Fitting a Helical Minibinder to the Strands of UreE

A binder that covers exposed strands faces a chemical problem: it must shield their nonpolar side chains from water while accommodating the charges and backbone groups between them. The urease accessory protein UreE from Nevskiaceae presents such a surface, and the binder here is a two-helix protein of 69 residues. All structures and binding outcomes below come from computation, not from measurement.

Target sequence: MLRLTTVADARDVRCAPRELVLSFAERSRSRLRSVLDDGTDVGVLLPRGTVLRGGDLLRAETGEVVRVRAAIEPLYRVTAREDDADPRFSLLRAAYHLGNRHVPLMLAPQALHLEQDPVLREMLQRLGLIVAECVAPFEPESGAYGGGHRHDHDAQGGSLGEQLSREAHARRAVDLSTLQFHR

Starting binder: NETIEEEIQFLRDLLEGLRKRARRLRGFGERARKSGDEINAEALAEFFREFRRARRAILRRIRELKFQL

Structure prediction before any mutation:
Amino acid sequence: MLRLTTVADARDVRCAPRELVLSFAERSRSRLRSVLDDGTDVGVLLPRGTVLRGGDLLRAETGEVVRVRAAIEPLYRVTAREDDADPRFSLLRAAYHLGNRHVPLMLAPQALHLEQDPVLREMLQRLGLIVAECVAPFEPESGAYGGGHRHDHDAQGGSLGEQLSREAHARRAVDLSTLQFHR
Amino acid sequence: NETIEEEIQFLRDLLEGLRKRARRLRGFGERARKSGDEINAEALAEFFREFRRARRAILRRIRELKFQL
């Protein structure tokens, strides 16, 4: 198993690195077991609170550098209606309300992207916005998680989005105990 | 050979997670093609290329581990 333990600098890359494709939920874990795009078994062991982004470089204990790539995920794309008198303000208002709920957001000049949650879709539609399904790499703004502290999902309560995230997490969960078992 | 069996089970669970996502996105892909949504159709084509590559690699690794049993 290839153990990825530190973040590398772009200047340390000498050839095209192998890639590790991870969802946002996986990139938000400090310890994770997965596979590279060639099937090589890997363990990610990073300081607590690290959130990986697409393009990030990880150094293995063997010295190899691997590139992270954000997986394509189902998302909502939120846009203003064509007849909206002030579409930028409508999106700004939506981002404010979503931010108050600690919803991870990926921002674009004319759209917001978020993980699918029917409760949030209803709220956004009540604000007069269009909510469409899409698929894309999900890389929300880095400050969306509240700085250096990470809350336990149980402590944050039970929004539907948090509940769905916990269910997805449970199906693919890799824990530190399994990584230690494989040395 | 319990450790090898545990590694195989981990890979099976990883594969099942990928398959569930692929099933969810296949329905969306059909809707996107019917509606002429070229942007999402292209992203889905890329997802399924990645999925097939990962599935092949995981299944190959499972086969290798089973040979060691």
């Amino acid at each position: 198993m290839l153990r990825l333990t530190t973040v590398a600098d772009a200047r340390d890359v000498r050839c095209a690195p192998r890639e590790l494709v991870l969802s946002f939920a996986e990139r938000s874990r400090s310890r994770l077991r997965s596979v590279l795009d060639d099937g090589t078994d890997v363990g990610v062991l990073l300081p607590r609170g690290t959130v990986l982004r697409g393009g990030d470089l990880l150094r293995a204990e063997t010295g190899e550098v691997v590139r992270v790539r954000a997986a394509i995920e189902p998302l909502y794309r939120v846009t203003a209606r064509e007849d909206d008198a002030d579409p930028r303000f409508s999106l700004l208002r939506a981002a404010y309300h979503l931010g108050n709920r600690h919803v991870p957001l990926m921002l674009a000049p004319q759209a917001l992207h978020l993980e699918q949650d029917p409760v949030l879709r209803e709220m956004l539609q009540r604000l007069g916005l269009i909510v469409a399904e899409c698929v894309a790499p999900f890389e929300p703004e880095s400050g969306a998680y509240g700085g250096g502290h990470r809350h336990d999902h149980d402590a944050q309560g039970g929004s539907l989005g948090e509940q769905l995230s916990r269910e997805a997490h449970a199906r693919r969960a890799v824990d530190l105990s399994t990584l230690q078992f494989h040395r | 050979n319990e450790t090898i069996e545990e590694e195989i089970q981990f890979l099976r669970d990883l594969l099942e997670g990928l398959r569930k996502r692929a099933r969810r996105l296949r329905g969306f892909g059909e809707r996107a093609r019917k509606s002429g949504d070229e942007i999402n159709a292209e992203a889905l084509a890329e997802f399924f290329r990645e999925f097939r590559r990962a599935r092949r690699a995981i299944l190959r690794r499972i086969r290798e581990l089973k040979f060691q049993l």

Each design is compared with the baseline, the best binder so far. The first swaps binder Arg24 to Gln in helix 1, where the arginine rests on target Pro74 and hydrogen-bonds to target Gln116. Computed binding hardly changes, and the swap is not kept. Glutamine retains only the proline contact, while binder Glu7 gains a salt bridge to target Arg33. The lost hydrogen bond seems to be worth little.

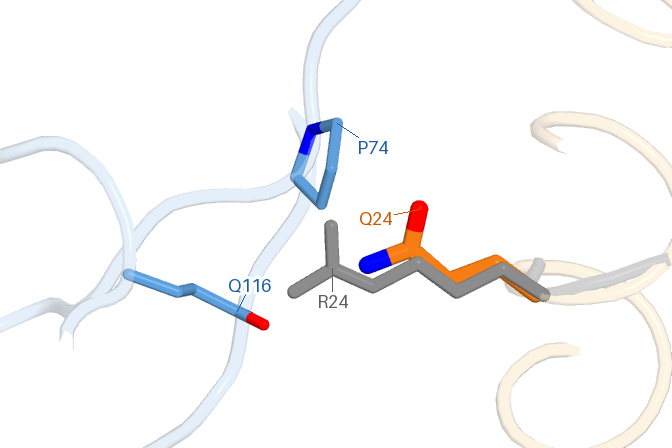
Arg24 to Gln beside target Pro74 and Gln116, with the old side chain gray, the new one orange and target residues blue. Only one of the repeated predictions is pictured each time, with dashes for its possible hydrogen bonds; the text goes by what most predictions agree on, which may be fewer bonds.

The next design combines Glu6 to Lys, Arg21 to Val and Arg61 to Lys. Glu6 has no steady partner, Arg21 grazes target Ser23, Ala71 and Ile72, and Arg61 grazes target Gly39. The design ranks far lower and cannot be placed reliably on the target. One of the arginines may matter more than its light contacts suggest, but the swaps cannot be separated.

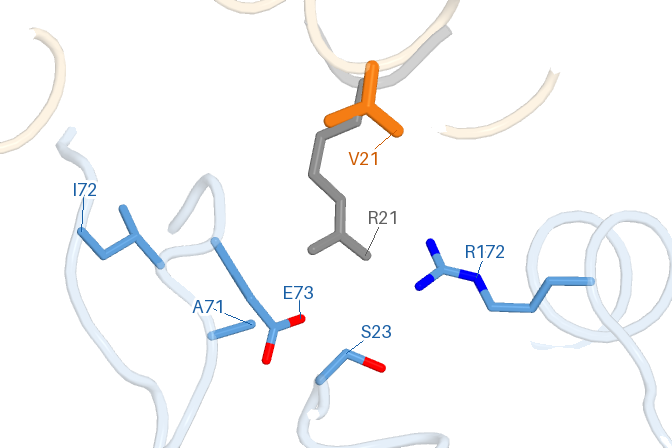
Arg21 to Val, laid onto the earlier pose, near target Ser23, Ala71 and Ile72.

Swapping Arg31 to Asn replaces a helix 1 residue that forms a salt bridge with target Glu133. This is expected to hurt. Asparagine, short and neutral, finds no steady partner. The missing charge pair probably explains the decline, even though binder Glu7 again pairs with target Arg33.

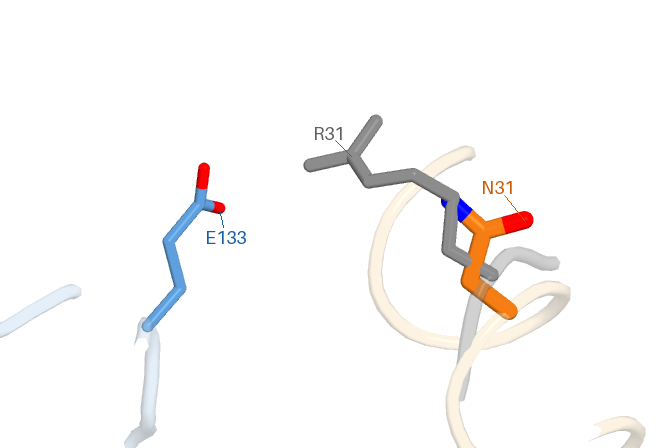
Arg31 to Asn beside target Glu133.

Thr3 to Arg, Lys20 to Trp and Leu25 to Trp come together. Of the old residues, only Leu25 holds a steady contact, against target Pro74. Computed binding goes down sharply, and no dependable bound arrangement emerges. Crowding by a large ring at position 25 is plausible, though the other swaps may contribute.

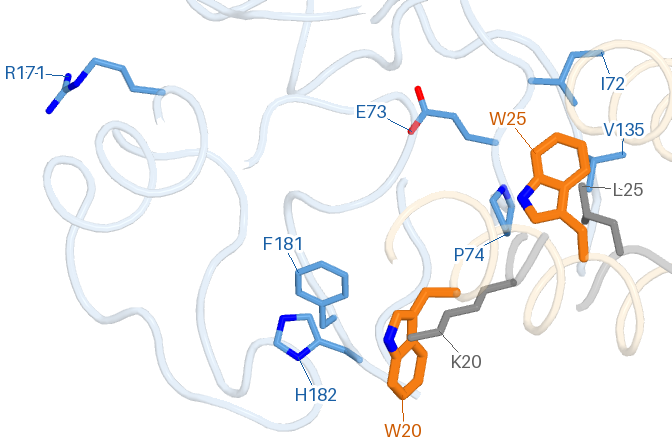
Leu25 to Trp and Lys20 to Trp, with target residues including Ile72, Pro74 and Val135.

In helix 2, Asn40 to Tyr replaces a residue that lies against target Cys134 and hydrogen-bonds to the backbone of target Val135. The variant is predicted to bind much more weakly, and its placement is uncertain. A small amide suits an exposed strand backbone, and tyrosine probably cannot reproduce that geometry.

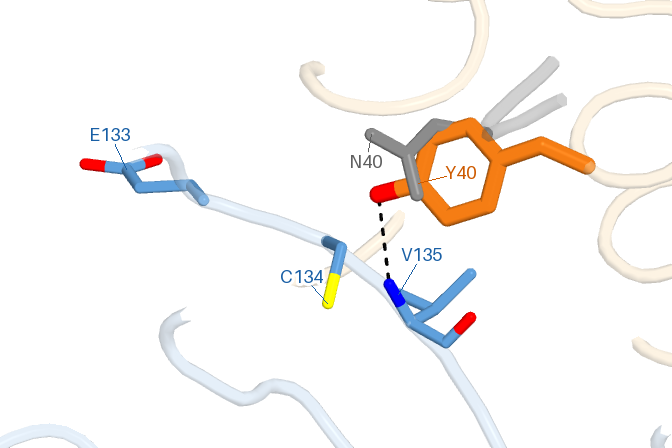
Asn40 to Tyr beside target Glu133, Cys134 and Val135.

Arg21 to Trp changes only the helix 1 arginine that brushes target Ser23, Ala71 and Ile72. This design ranks far lower, again without a trustworthy pose. Position 21 is therefore sensitive, although its sparse contacts do not show whether lost charge or added bulk is responsible.

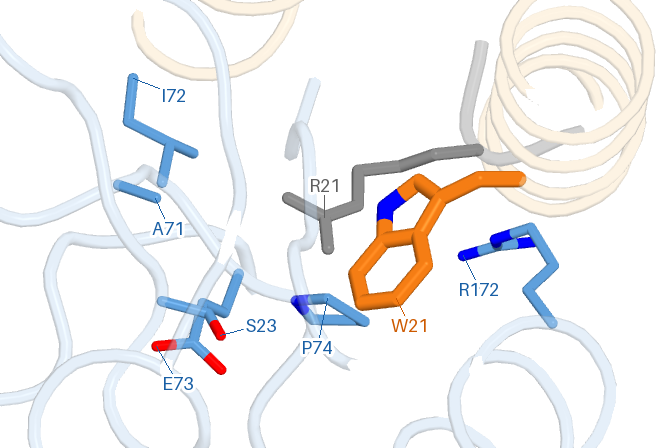
Arg21 to Trp near target Ser23, Ala71, Ile72 and Pro74.

Leu14 to Val and Leu25 to Ile alter two helix 1 residues that rest on target Val35 and Pro74, respectively. Computed binding goes up substantially, and this design becomes the baseline. Val14 only skims target Val35, while binder Phe10 gains contact with that valine and target Asp41. Ile25 reaches both Pro74 and Val135 of the target. These beta-branched side chains may let the helix seat more closely, but neither can be credited alone.

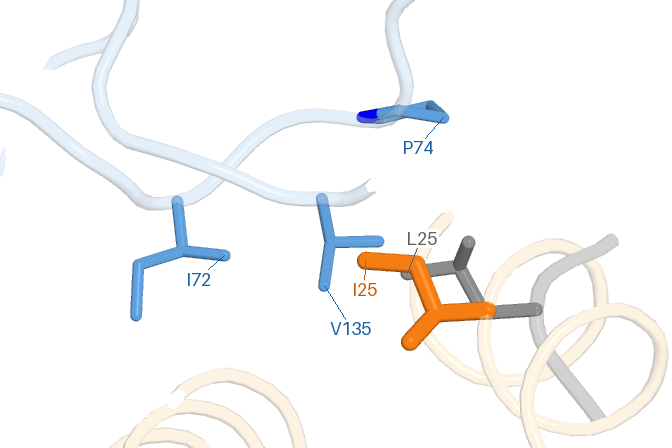
Leu25 to Ile beside target Ile72, Pro74 and Val135.

One helical turn along, Phe28 to Ile replaces a ring lying across target Glu133, Cys134 and Val135. The design is predicted to bind more tightly, and the swap is carried forward. Isoleucine exchanges target Cys134 for Pro74 and keeps the other contacts. It joins binder Ile25 on the same nonpolar patch, which it apparently fits better than the ring does.

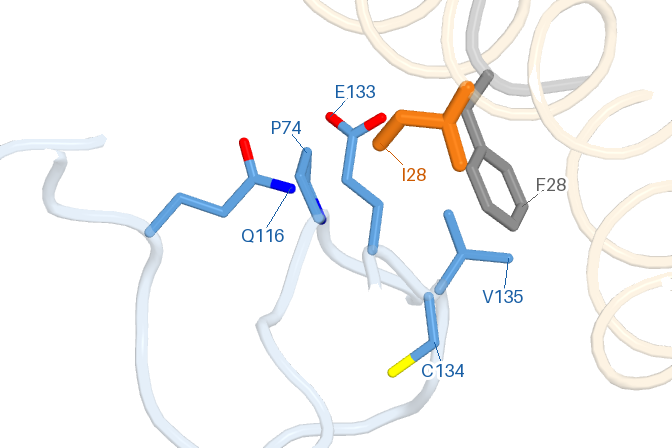
Phe28 to Ile among target Pro74, Glu133, Cys134 and Val135.

Phe67 to Ala trims a residue at the end of helix 2 that has no lasting target contact. The ranking is about the same, so the baseline stands. Alanine also finds no partner, as expected of a position outside the interface.

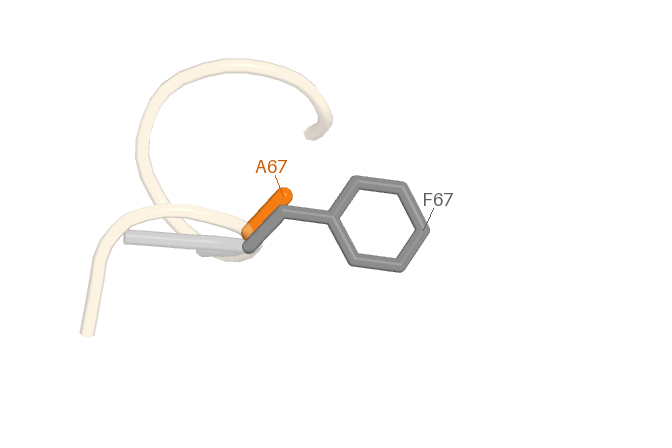
Phe67 to Ala, with no target residue close enough to draw.

Another design joins Ile39 to Val, Ala43 to Asn and Leu44 to Ala in helix 2. Ala43 and Leu44 touch target Val135, whereas Ile39 has no steady partner. Computed binding holds level, and the swaps are set aside. In a shifted pose, Asn43 touches target Val135 and hydrogen-bonds to its backbone, while Ala44 scarcely reaches it. A gain may offset a loss, or neither may matter much.

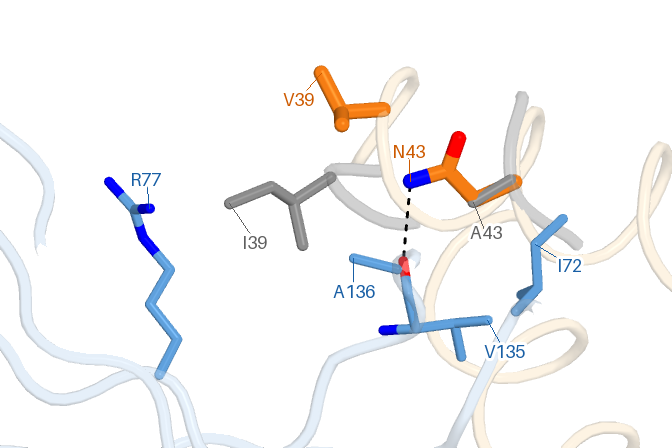
Ala43 to Asn and Ile39 to Val near target Ile72, Arg77, Val135 and Ala136.

Arg24 to Ile returns to the arginine that meets target Pro74 and Gln116. The swap is expected neither to help nor to hurt, and the baseline stays. The binder shifts, and isoleucine keeps the proline contact without the hydrogen bond. As with glutamine, covering the proline seems sufficient.

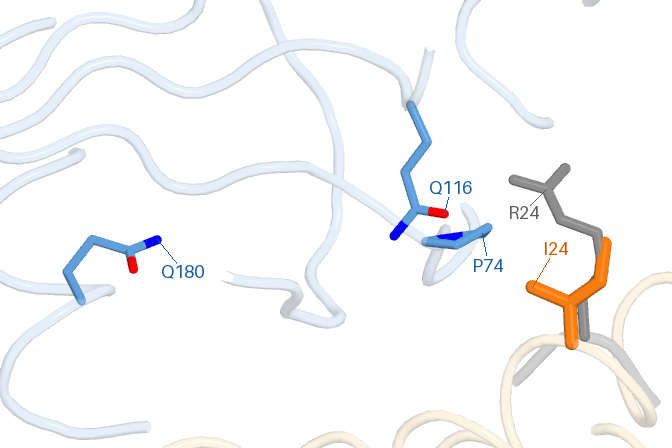
Arg24 to Ile near target Pro74, Gln116 and Gln180.

Glu7 to Tyr, Arg21 to Tyr and Arg61 to Ser are tried together. Glu7 sits near the like charge of target Asp41, Arg21 lightly touches target Ser23, Glu26, Ala71 and Ile72, and Arg61 brushes target Gly39. The result ranks lower. In an altered pose, Tyr21 meets target Pro74 and hydrogen-bonds to the backbone of target Ile72. Tyr7 grazes target Arg33 and Asp41, and Ser61 still brushes the glycine. Binder Phe10 loses target Ser34 and Asp41, so the new contacts may come at the cost of packing elsewhere.

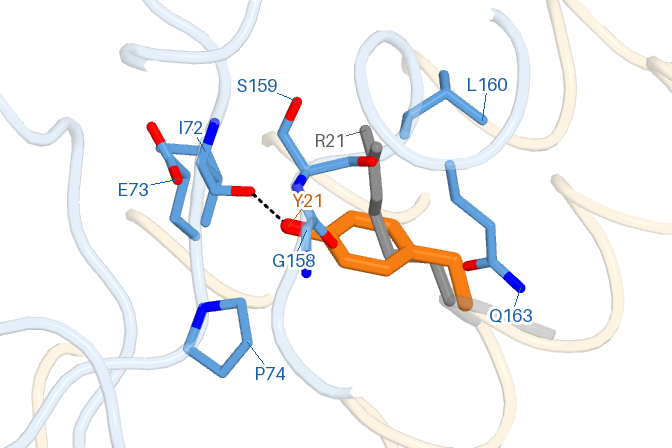
Arg21 to Tyr near target Ile72, Glu73 and Pro74, with the old binder laid onto the new pose.

Glu7 to Lys is combined with Arg24 to Ile and Leu44 to Ala. On the target, the glutamate neighbors Asp41, the arginine meets Pro74 and Gln116, and the leucine touches Val135. Computed binding goes up, making this the baseline. Lys7 grazes target Arg33, Ile24 keeps the proline contact, and Ala44 only skims the valine. Binder Arg21 now rests on that proline too, and binder Glu2 pairs with target Arg33, although it lies near target Asp41. Because the swaps at 24 and 44 appeared earlier in neutral designs, relief of repulsion at position 7 is a reasonable inference. No design isolates it, however, and the Tyr7 combination also removed that charge yet ranked lower.

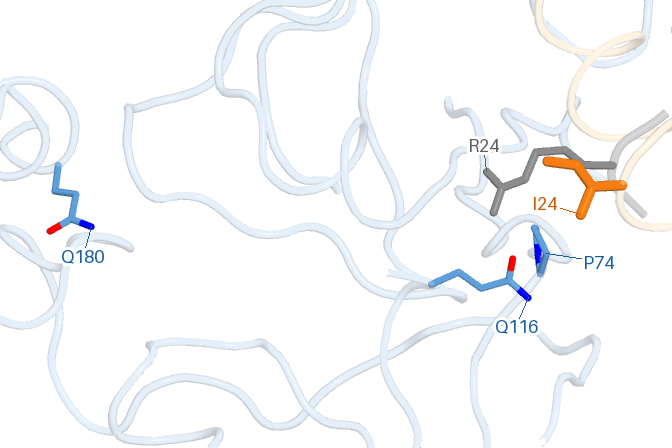
Arg24 to Ile with target Pro74, Gln116 and Gln180.

The following design makes the swaps Ile28 to Lys, Ala57 to Asn and Ile58 to Met. Ile28 contacts target Pro74, Glu133 and Val135, Ala57 meets target Asp38, and Ile58 meets target Val35. Together they are expected to hurt. All those contacts persist, Lys28 adds a salt bridge to target Glu133, and Asn57 hydrogen-bonds to the backbone of target Asp37, but binder Arg21 leaves the proline. The contacts do not readily explain the decline; perhaps the new polar bonds fail to repay the cost of shedding water.

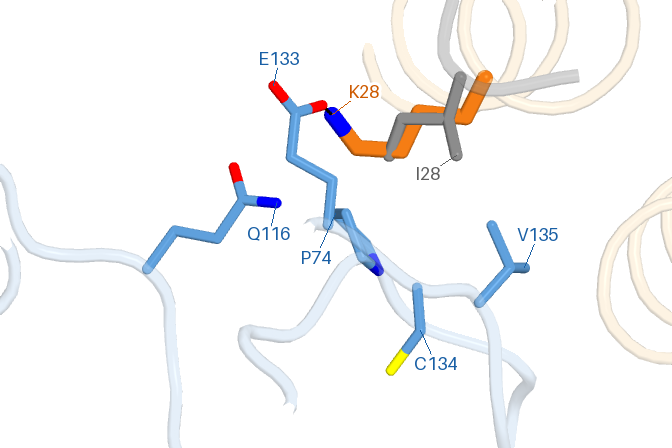
Ile28 to Lys among target Pro74, Glu133 and Val135.

Ile25 to Phe comes with Ala57 to Ile and Arg60 to Ala. Ile25 by now spans target Ile72, Glu73, Pro74 and Val135, while Ala57 touches target Asp38 and Arg60 hydrogen-bonds to its backbone. Weaker binding is predicted. Phe25 and Ile57 keep their partners, Ala60 has none, and the binder moves. Its Val14, Arg21 and Arg61 gain contacts, but Ile28 loses target Glu133, and Asn40 loses both its packing and its hydrogen bond to the strand. The larger side chains may lever Asn40 away, and the missing arginine may add to the cost.

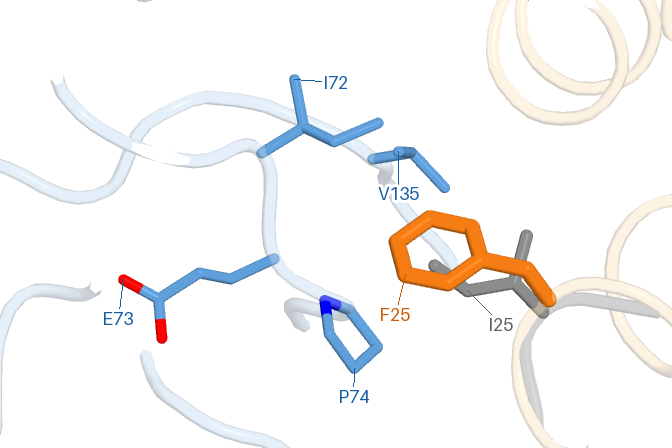
Ile25 to Phe near target Ile72, Glu73, Pro74 and Val135, with the old binder laid onto the new pose.

Phe10 to Trp is paired with Ile28 to Ser. Phe10 covers target Arg33, Ser34, Val35 and Asp41, and Ile28 touches target Pro74, Glu133 and Val135. The design ranks about level and is not adopted. Trp10 covers the same residues, while Ser28 trades its packing for a hydrogen bond to target Glu133. Both swaps may be tolerated, or their effects may cancel.

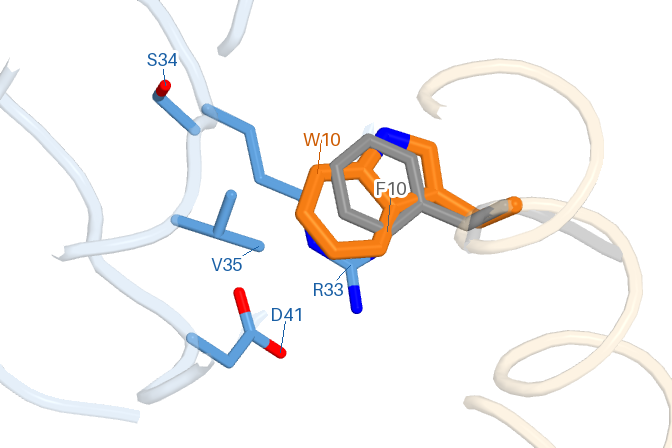
Phe10 to Trp near target Arg33, Ser34, Val35 and Asp41, with the old binder laid onto the new pose.

The best design overall carries Glu7 to Lys, Leu14 to Val, Arg24 to Ile, Leu25 to Ile, Phe28 to Ile and Leu44 to Ala. It ranks far higher than the start, and its interface is predicted with confidence.

Final binder: NETIEEKIQFLRDVLEGLRKRARIIRGIGERARKSGDEINAEAAAEFFREFRRARRAILRRIRELKFQL

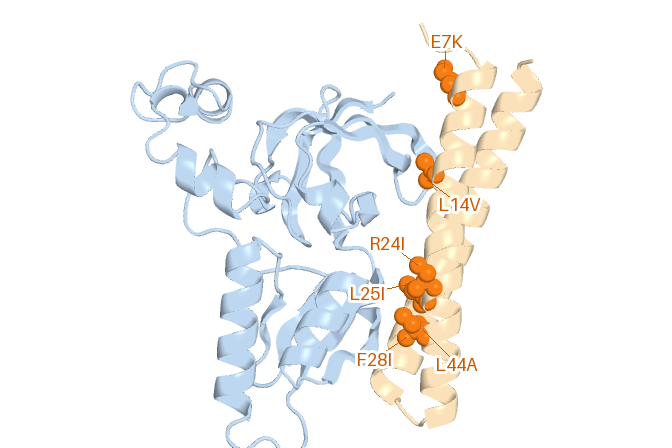
The final complex, with the target pale blue, the binder pale orange and side chains that differ from the start as orange spheres.

For this target, the predictions favor isoleucine at binder positions 25 and 28, over target Pro74 and Val135, and an aromatic residue at 10 with valine at 14, near target Val35. Around this packing they favor Asn40 against the strand backbone, Arg31 opposite target Glu133, arginine at 21 and, less certainly, lysine over glutamate at 7. Positions 24 and 67, and probably 44, tolerate change. They disfavor large rings at 21 and 40, and probably at 25, where rings appear only alongside other swaps. Extra hydrogen bonds and salt bridges do not by themselves promise tighter predicted binding, particularly when existing packing is lost.